# Minibinder variants against archaeal ribosomal protein uL23

The target was the archaeal large ribosomal subunit protein uL23.

Target sequence: MNSNDIIYYPLMTESASLMVEMDNKLIFIVNLKAHKNDIKRAVEELYDVKVQKVTLLITPQGEKKAFVKLQPDFKASDVAIKLGLL

Starting binder sequence: SRERRAAIRRKYAERFRRLDEQYDIEIAEAAARGDGLGVADAREERELARDMLREDREEELAQ

All structures and binding outcomes described here were predicted by computation, and none was measured experimentally.

## M52L and D56K

The candidate carrying M52L and D56K ranked far lower than the starting design and could not be placed reliably on the target. Binder M52 had packed against target T55 and F67, while binder D56 had formed salt bridges with target K25, K53 and K69. Another lysine would probably be repelled by that positive cluster, although the two mutations were not separated.

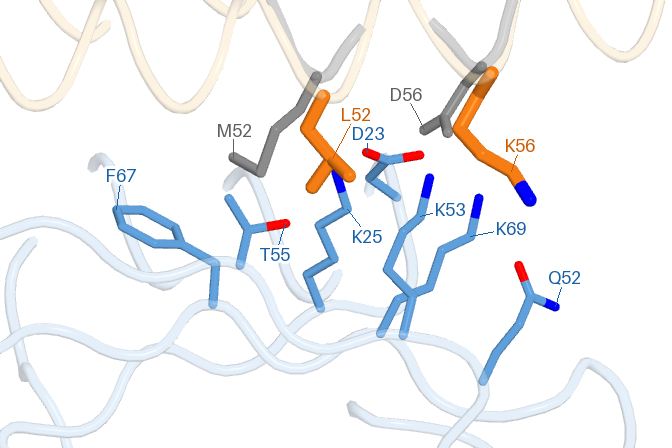
M52L and D56K overlaid on the earlier pose near target K25, K53, F67 and K69, with old side chains gray, new ones orange and target residues blue. In every panel, a dashed line is a polar contact in that particular model; the discussion ignores those that don't recur across predictions.

## E45M

On its own, E45M was predicted to diminish binding sharply. The binder's glutamate had paired with target K65 and rested against target F67, and no dependable complex emerged without it. Methionine offered hydrophobic surface but no charge, suggesting that the salt bridge mattered.

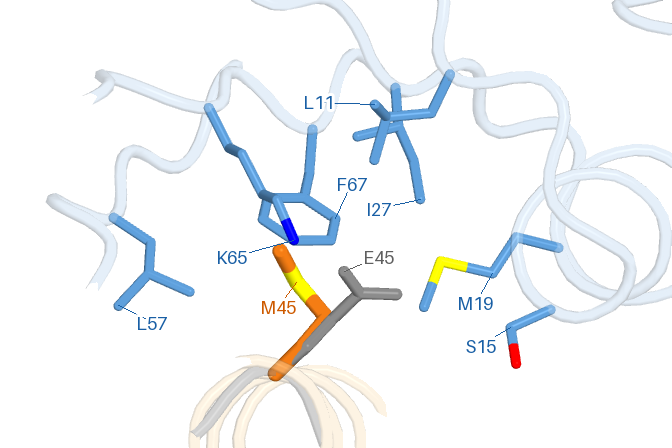
E45M overlaid on the earlier pose, near target K65 and F67.

## Q22K and E44Y

Together, Q22K and E44Y scored far below the starting design. Binder Q22 had touched target E14, S15 and L18; lysine gave up S15 and added a salt bridge to E14. Tyrosine at binder position 44 kept target P60 and also reached L57. Losses elsewhere may have outweighed these gains: binder A40 left target P60, and binder D41 lost its salt bridge to target K65.

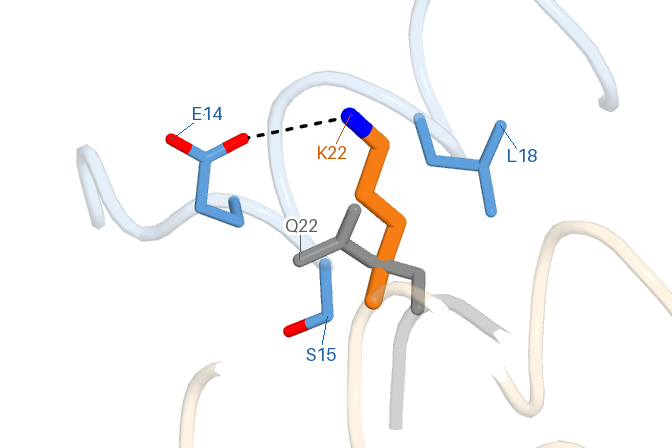
Q22K beside target E14, S15 and L18.

## Y23F and L37Q

Combining Y23F with L37Q was predicted to be severely damaging, and the binder's placement became uncertain. Binder Y23 had lain against target S15 and M19, and binder L37 against target Q61. One mutation removed a hydroxyl and the other made a hydrophobic side chain polar; either could have contributed.

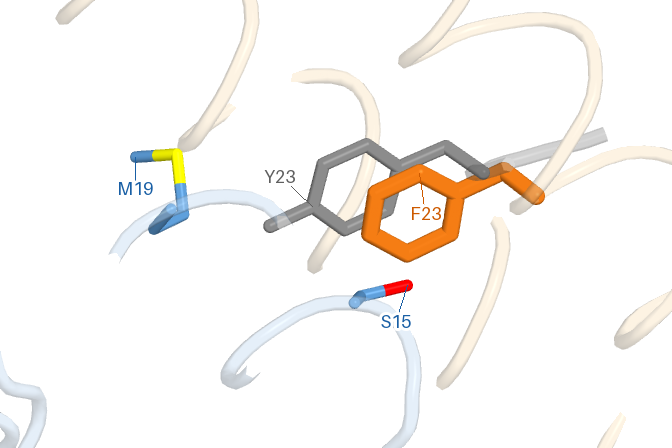
Y23F beside target S15 and M19.

## E45F and L53K

With E45F and L53K, the candidate ranked much lower than the starting design. Binder position 45 exchanged target K65 and F67 for packing on S15, A16, M19 and I27. The new lysine formed a salt bridge with target D23, which the leucine had only grazed. The binder also shifted, separating its R15 from target M22 and D23 and its R18 from target L18. The new contacts apparently came at the expense of the first helix's fit.

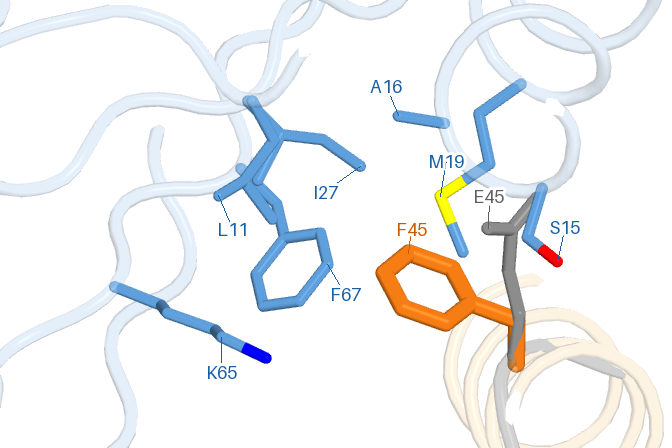
E45F near target S15, A16, M19 and I27, with the old binder overlaid on the new pose.

## Y23F and L37A

Y23F paired with L37A scored below the starting design. Phenylalanine preserved the contacts with target S15 and M19, but alanine scarcely reached target Q61. Binder D41 traded its salt bridge with target K65 for a hydrogen bond to Q61, and binder A40 and E44 left target P60. The setback was smaller than with Y23F and L37Q, suggesting that alanine was less disruptive than glutamine at position 37.

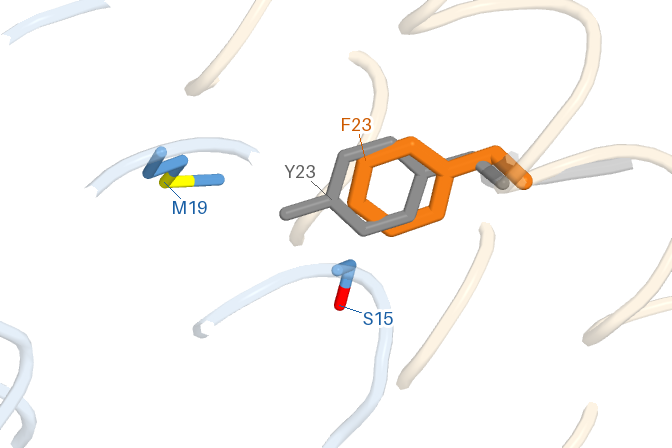
Y23F with target S15 and M19.

## Y23R and E45F

Y23R and E45F were jointly predicted to diminish binding greatly. The arginine hydrogen-bonded to target S15 but lacked tyrosine's contact with target M19. The phenylalanine packed against target S15, I27 and F67 but could not form the salt bridge to K65. As with E45M, hydrophobic surface seemed a poor substitute for that charge, though Y23R may have shared responsibility.

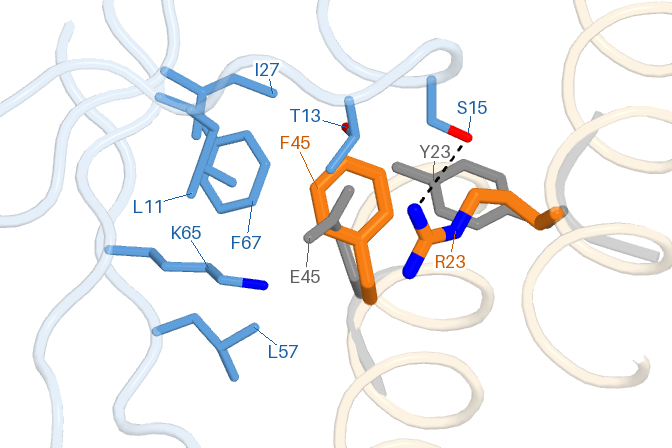
Y23R and E45F near target S15, I27, K65 and F67.

## D41T and M52R

The candidate with D41T and M52R ranked far lower than the starting design and gave no trustworthy bound structure. Binder D41 had contacted target P60 and paired with K65. Arginine at binder position 52 put a positive charge where methionine had packed on target T55 and F67, close to target lysines. That was a plausible mismatch, but it was not tested alone.

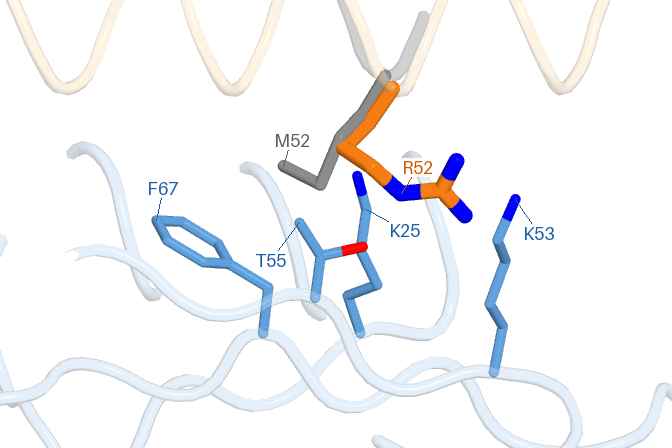
M52R near target K25, K53, T55 and F67.

## L53A

The single mutation L53A was predicted to boost binding, and this candidate became the best design so far. Leucine had only brushed target D23, and alanine made no persistent contact. Neighboring binder M52 gained target M19, while binder Y23 lost it and binder R18 lost its salt bridge to target E21. The benefit was probably indirect, with the small, helix-favoring alanine perhaps letting M52 settle differently.

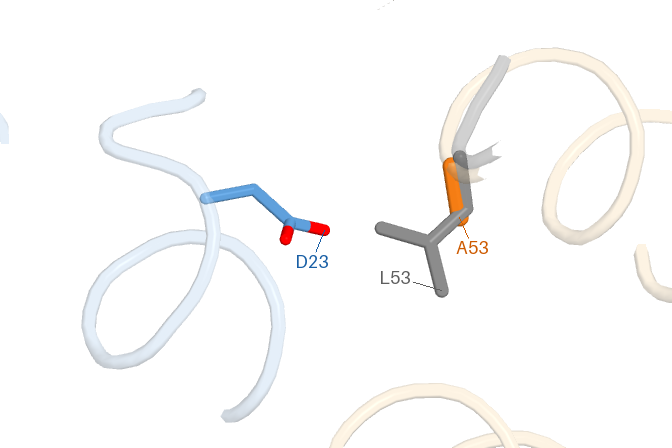
L53A near target D23.

## L19I and D41T

Added to the L53A design, L19I and D41T ranked higher, and both were carried forward. Binder L19 had hardly met target L18, and isoleucine had no lasting contact. At binder position 41, threonine kept the packing that aspartate now made on target T59, and replaced the K65 salt bridge with a hydrogen bond to target Q61. Binder L37 also gained target P60. A charge at position 41 thus appeared dispensable, although neither mutation could be credited alone.

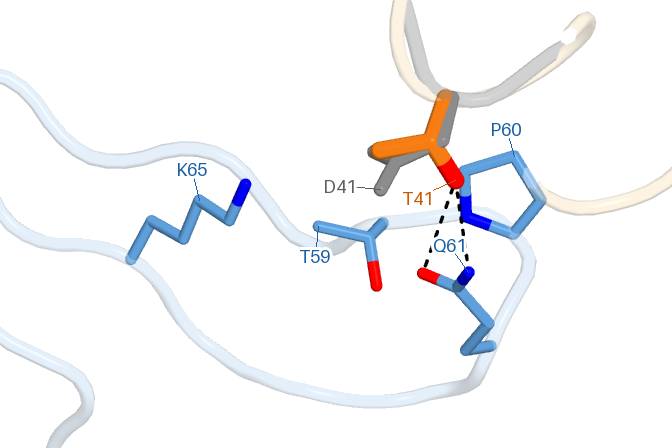
D41T beside target T59, P60, Q61 and K65.

## E26D and D56V

E26D with D56V scored far below the best design so far, leaving the bound arrangement unresolved. Shortening binder E26 may have put its hydrogen bond to target S15 out of reach. Valine, which favors helices only weakly, could not replace the salt bridges to target K25, K53 and K69.

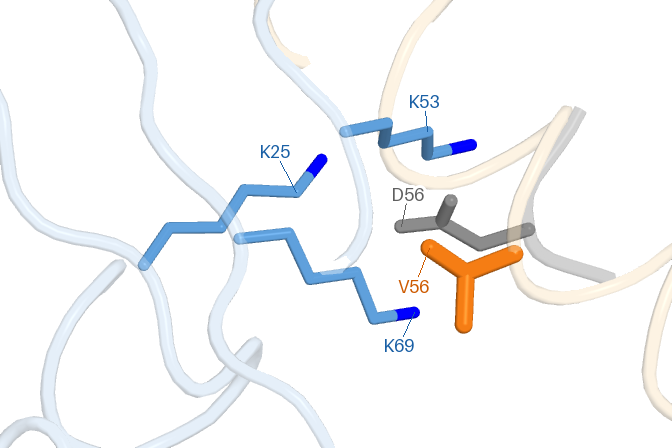
D56V overlaid on the earlier pose, near target K25, K53 and K69.

## E44A and D56P

The pair E44A and D56P was predicted to be highly damaging, and no reliable complex was obtained. Alanine trimmed a side chain that had rested on target P60. Proline removed the charge facing the target's lysine cluster and, lacking a backbone amide hydrogen, may also have distorted the binder's second helix.

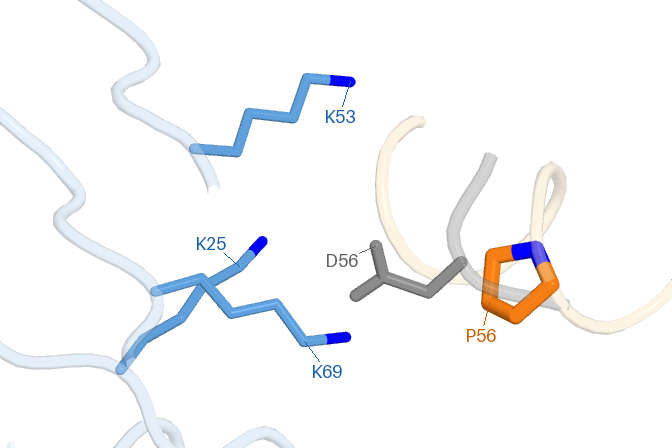
D56P near target K25, K53 and K69.

## T41F and M52Q

After T41F and M52Q, the candidate ranked much lower than the best design so far and had no convincing placement. Phenylalanine could not reproduce threonine's hydrogen bond to target Q61 and may have crowded that loop. Glutamine brought a polar amide to the site where methionine had packed against target M19, T55 and F67. Either change might explain the decline.

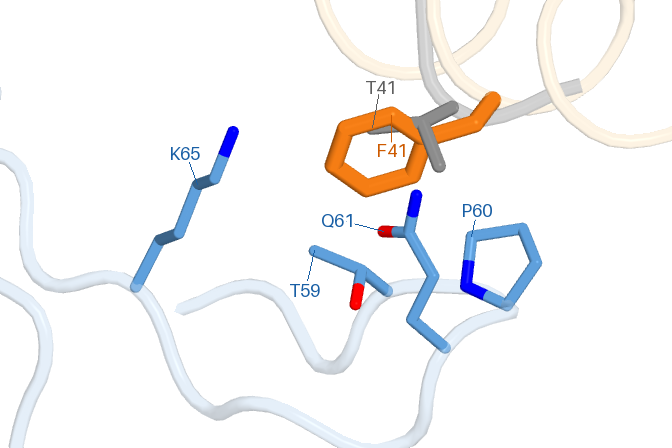
T41F overlaid on the earlier pose, near target T59, P60 and Q61.

## T41S and E44M

T41S together with E44M was predicted to be advantageous, and both joined the best design so far. Serine gave up threonine's contacts with target T59 and Q61 and lay against P60. Methionine kept glutamate's contact with target P60, and its nonpolar side chain may have suited the proline ring better. Binder E45 also moved its packing from target K65 back to F67, retaining the salt bridge. The share due to each mutation remained unknown.

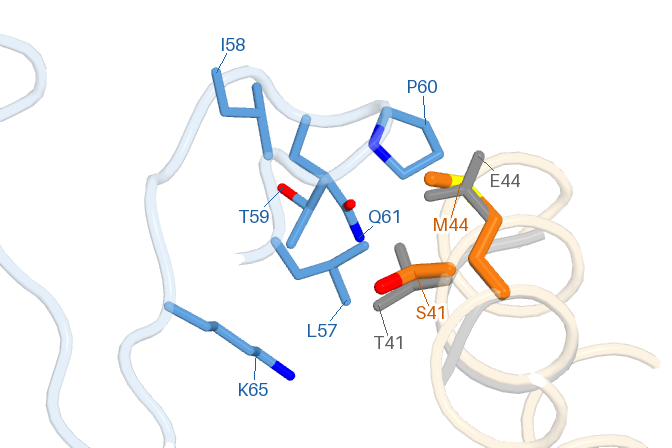
T41S and E44M around target T59, P60 and Q61.

## M52V and E55S

Against this updated design, M52V and E55S ranked far lower. Valine lost target M19 and F67 and only skimmed T55, while serine could not maintain glutamate's salt bridge to target K53. Binder D56 also lost its bridges to target K25 and K53, and binder E59 its bridge to K53. The shorter side chains appeared to loosen this whole end of the interface.

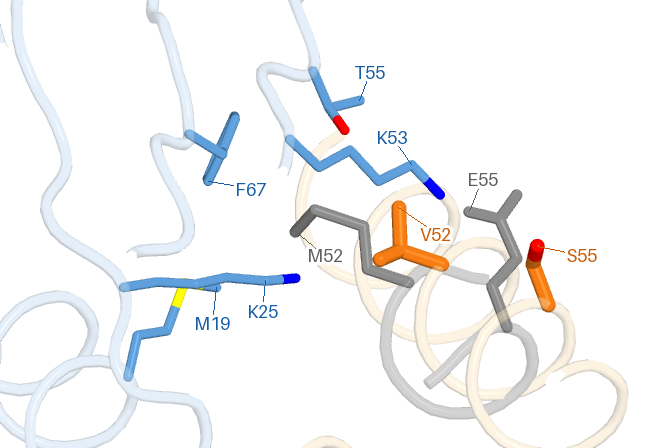
M52V and E55S near target M19, K53, T55 and F67.

## Q22S and E45Y

Q22S and E45Y together were predicted to diminish binding steeply. Serine fell almost out of reach of target E14, S15 and L18. Tyrosine packed against target L57, T59 and K65 but lacked the salt bridge. Binder L37, A40 and S41 lost their contacts with the target's P60–Q61 loop, possibly because the bulky ring held them away.

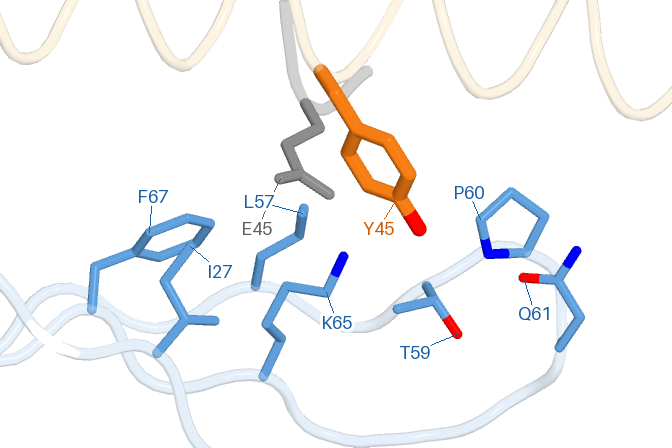
E45Y near target L57, T59, K65 and F67.

## M52I

M52I alone scored far below the best design so far. Isoleucine retained target T55 and F67 but not M19. In addition, binder A40 left target P60, and binder E45 shifted its packing from target F67 to K65. Since both side chains were hydrophobic, methionine's length and flexibility probably made the difference.

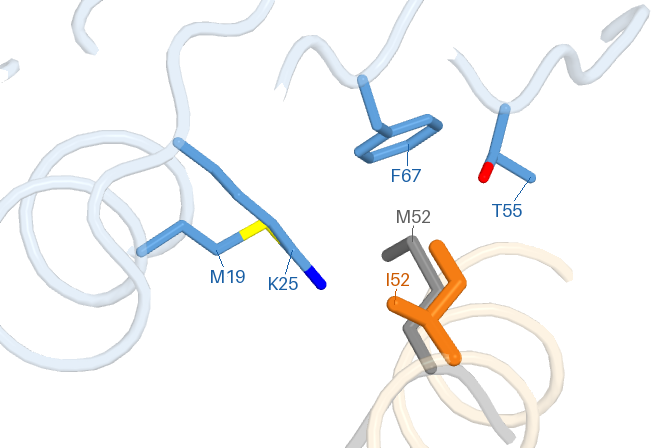
M52I near target M19, T55 and F67.

## The resulting design

The best design overall came from the T41S and E44M candidate and differed from the start by L19I, D41S, E44M and L53A. It ranked far higher than the starting design, and its interface was predicted with confidence.

Final binder sequence: SRERRAAIRRKYAERFRRIDEQYDIEIAEAAARGDGLGVASARMERELARDMAREDREEELAQ

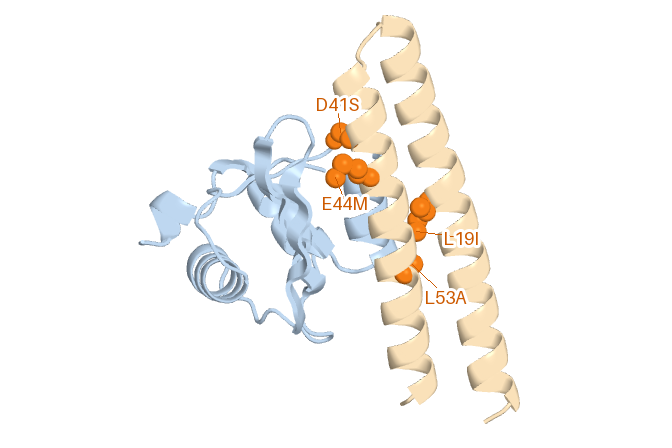
The final complex, with the target pale blue, the binder pale orange and side chains that differ from the start as orange spheres.

## What this target wants from a binder

The predictions favored keeping binder E45, whose acid paired with target K65, and binder M52, whose long, unbranched side chain reached target M19, T55 and F67. Single mutations supported both preferences. They also favored acidic binder E55, D56 and E59 opposite the target's K25, K53 and K69 cluster, although that evidence came from contacts and paired mutations.

Around the target's P60–Q61 loop, the favored arrangement combined binder L37, A40 and M44 with a small hydroxyl-bearing residue at position 41. Binder L48, never varied, supplied hydrophobic packing on target T55, L57 and F67. On the binder's first helix, Q22, Y23 and E26 gathered around target S15, while R15 paired with target D23. Just outside the interface, alanine was preferred to leucine at binder position 53.

The predictions argued against hydrophobic or aromatic residues at binder position 45, branched or polar replacements at 52, and loss of the acid at 56. Candidates that gained new contacts while giving up these features still ranked far lower.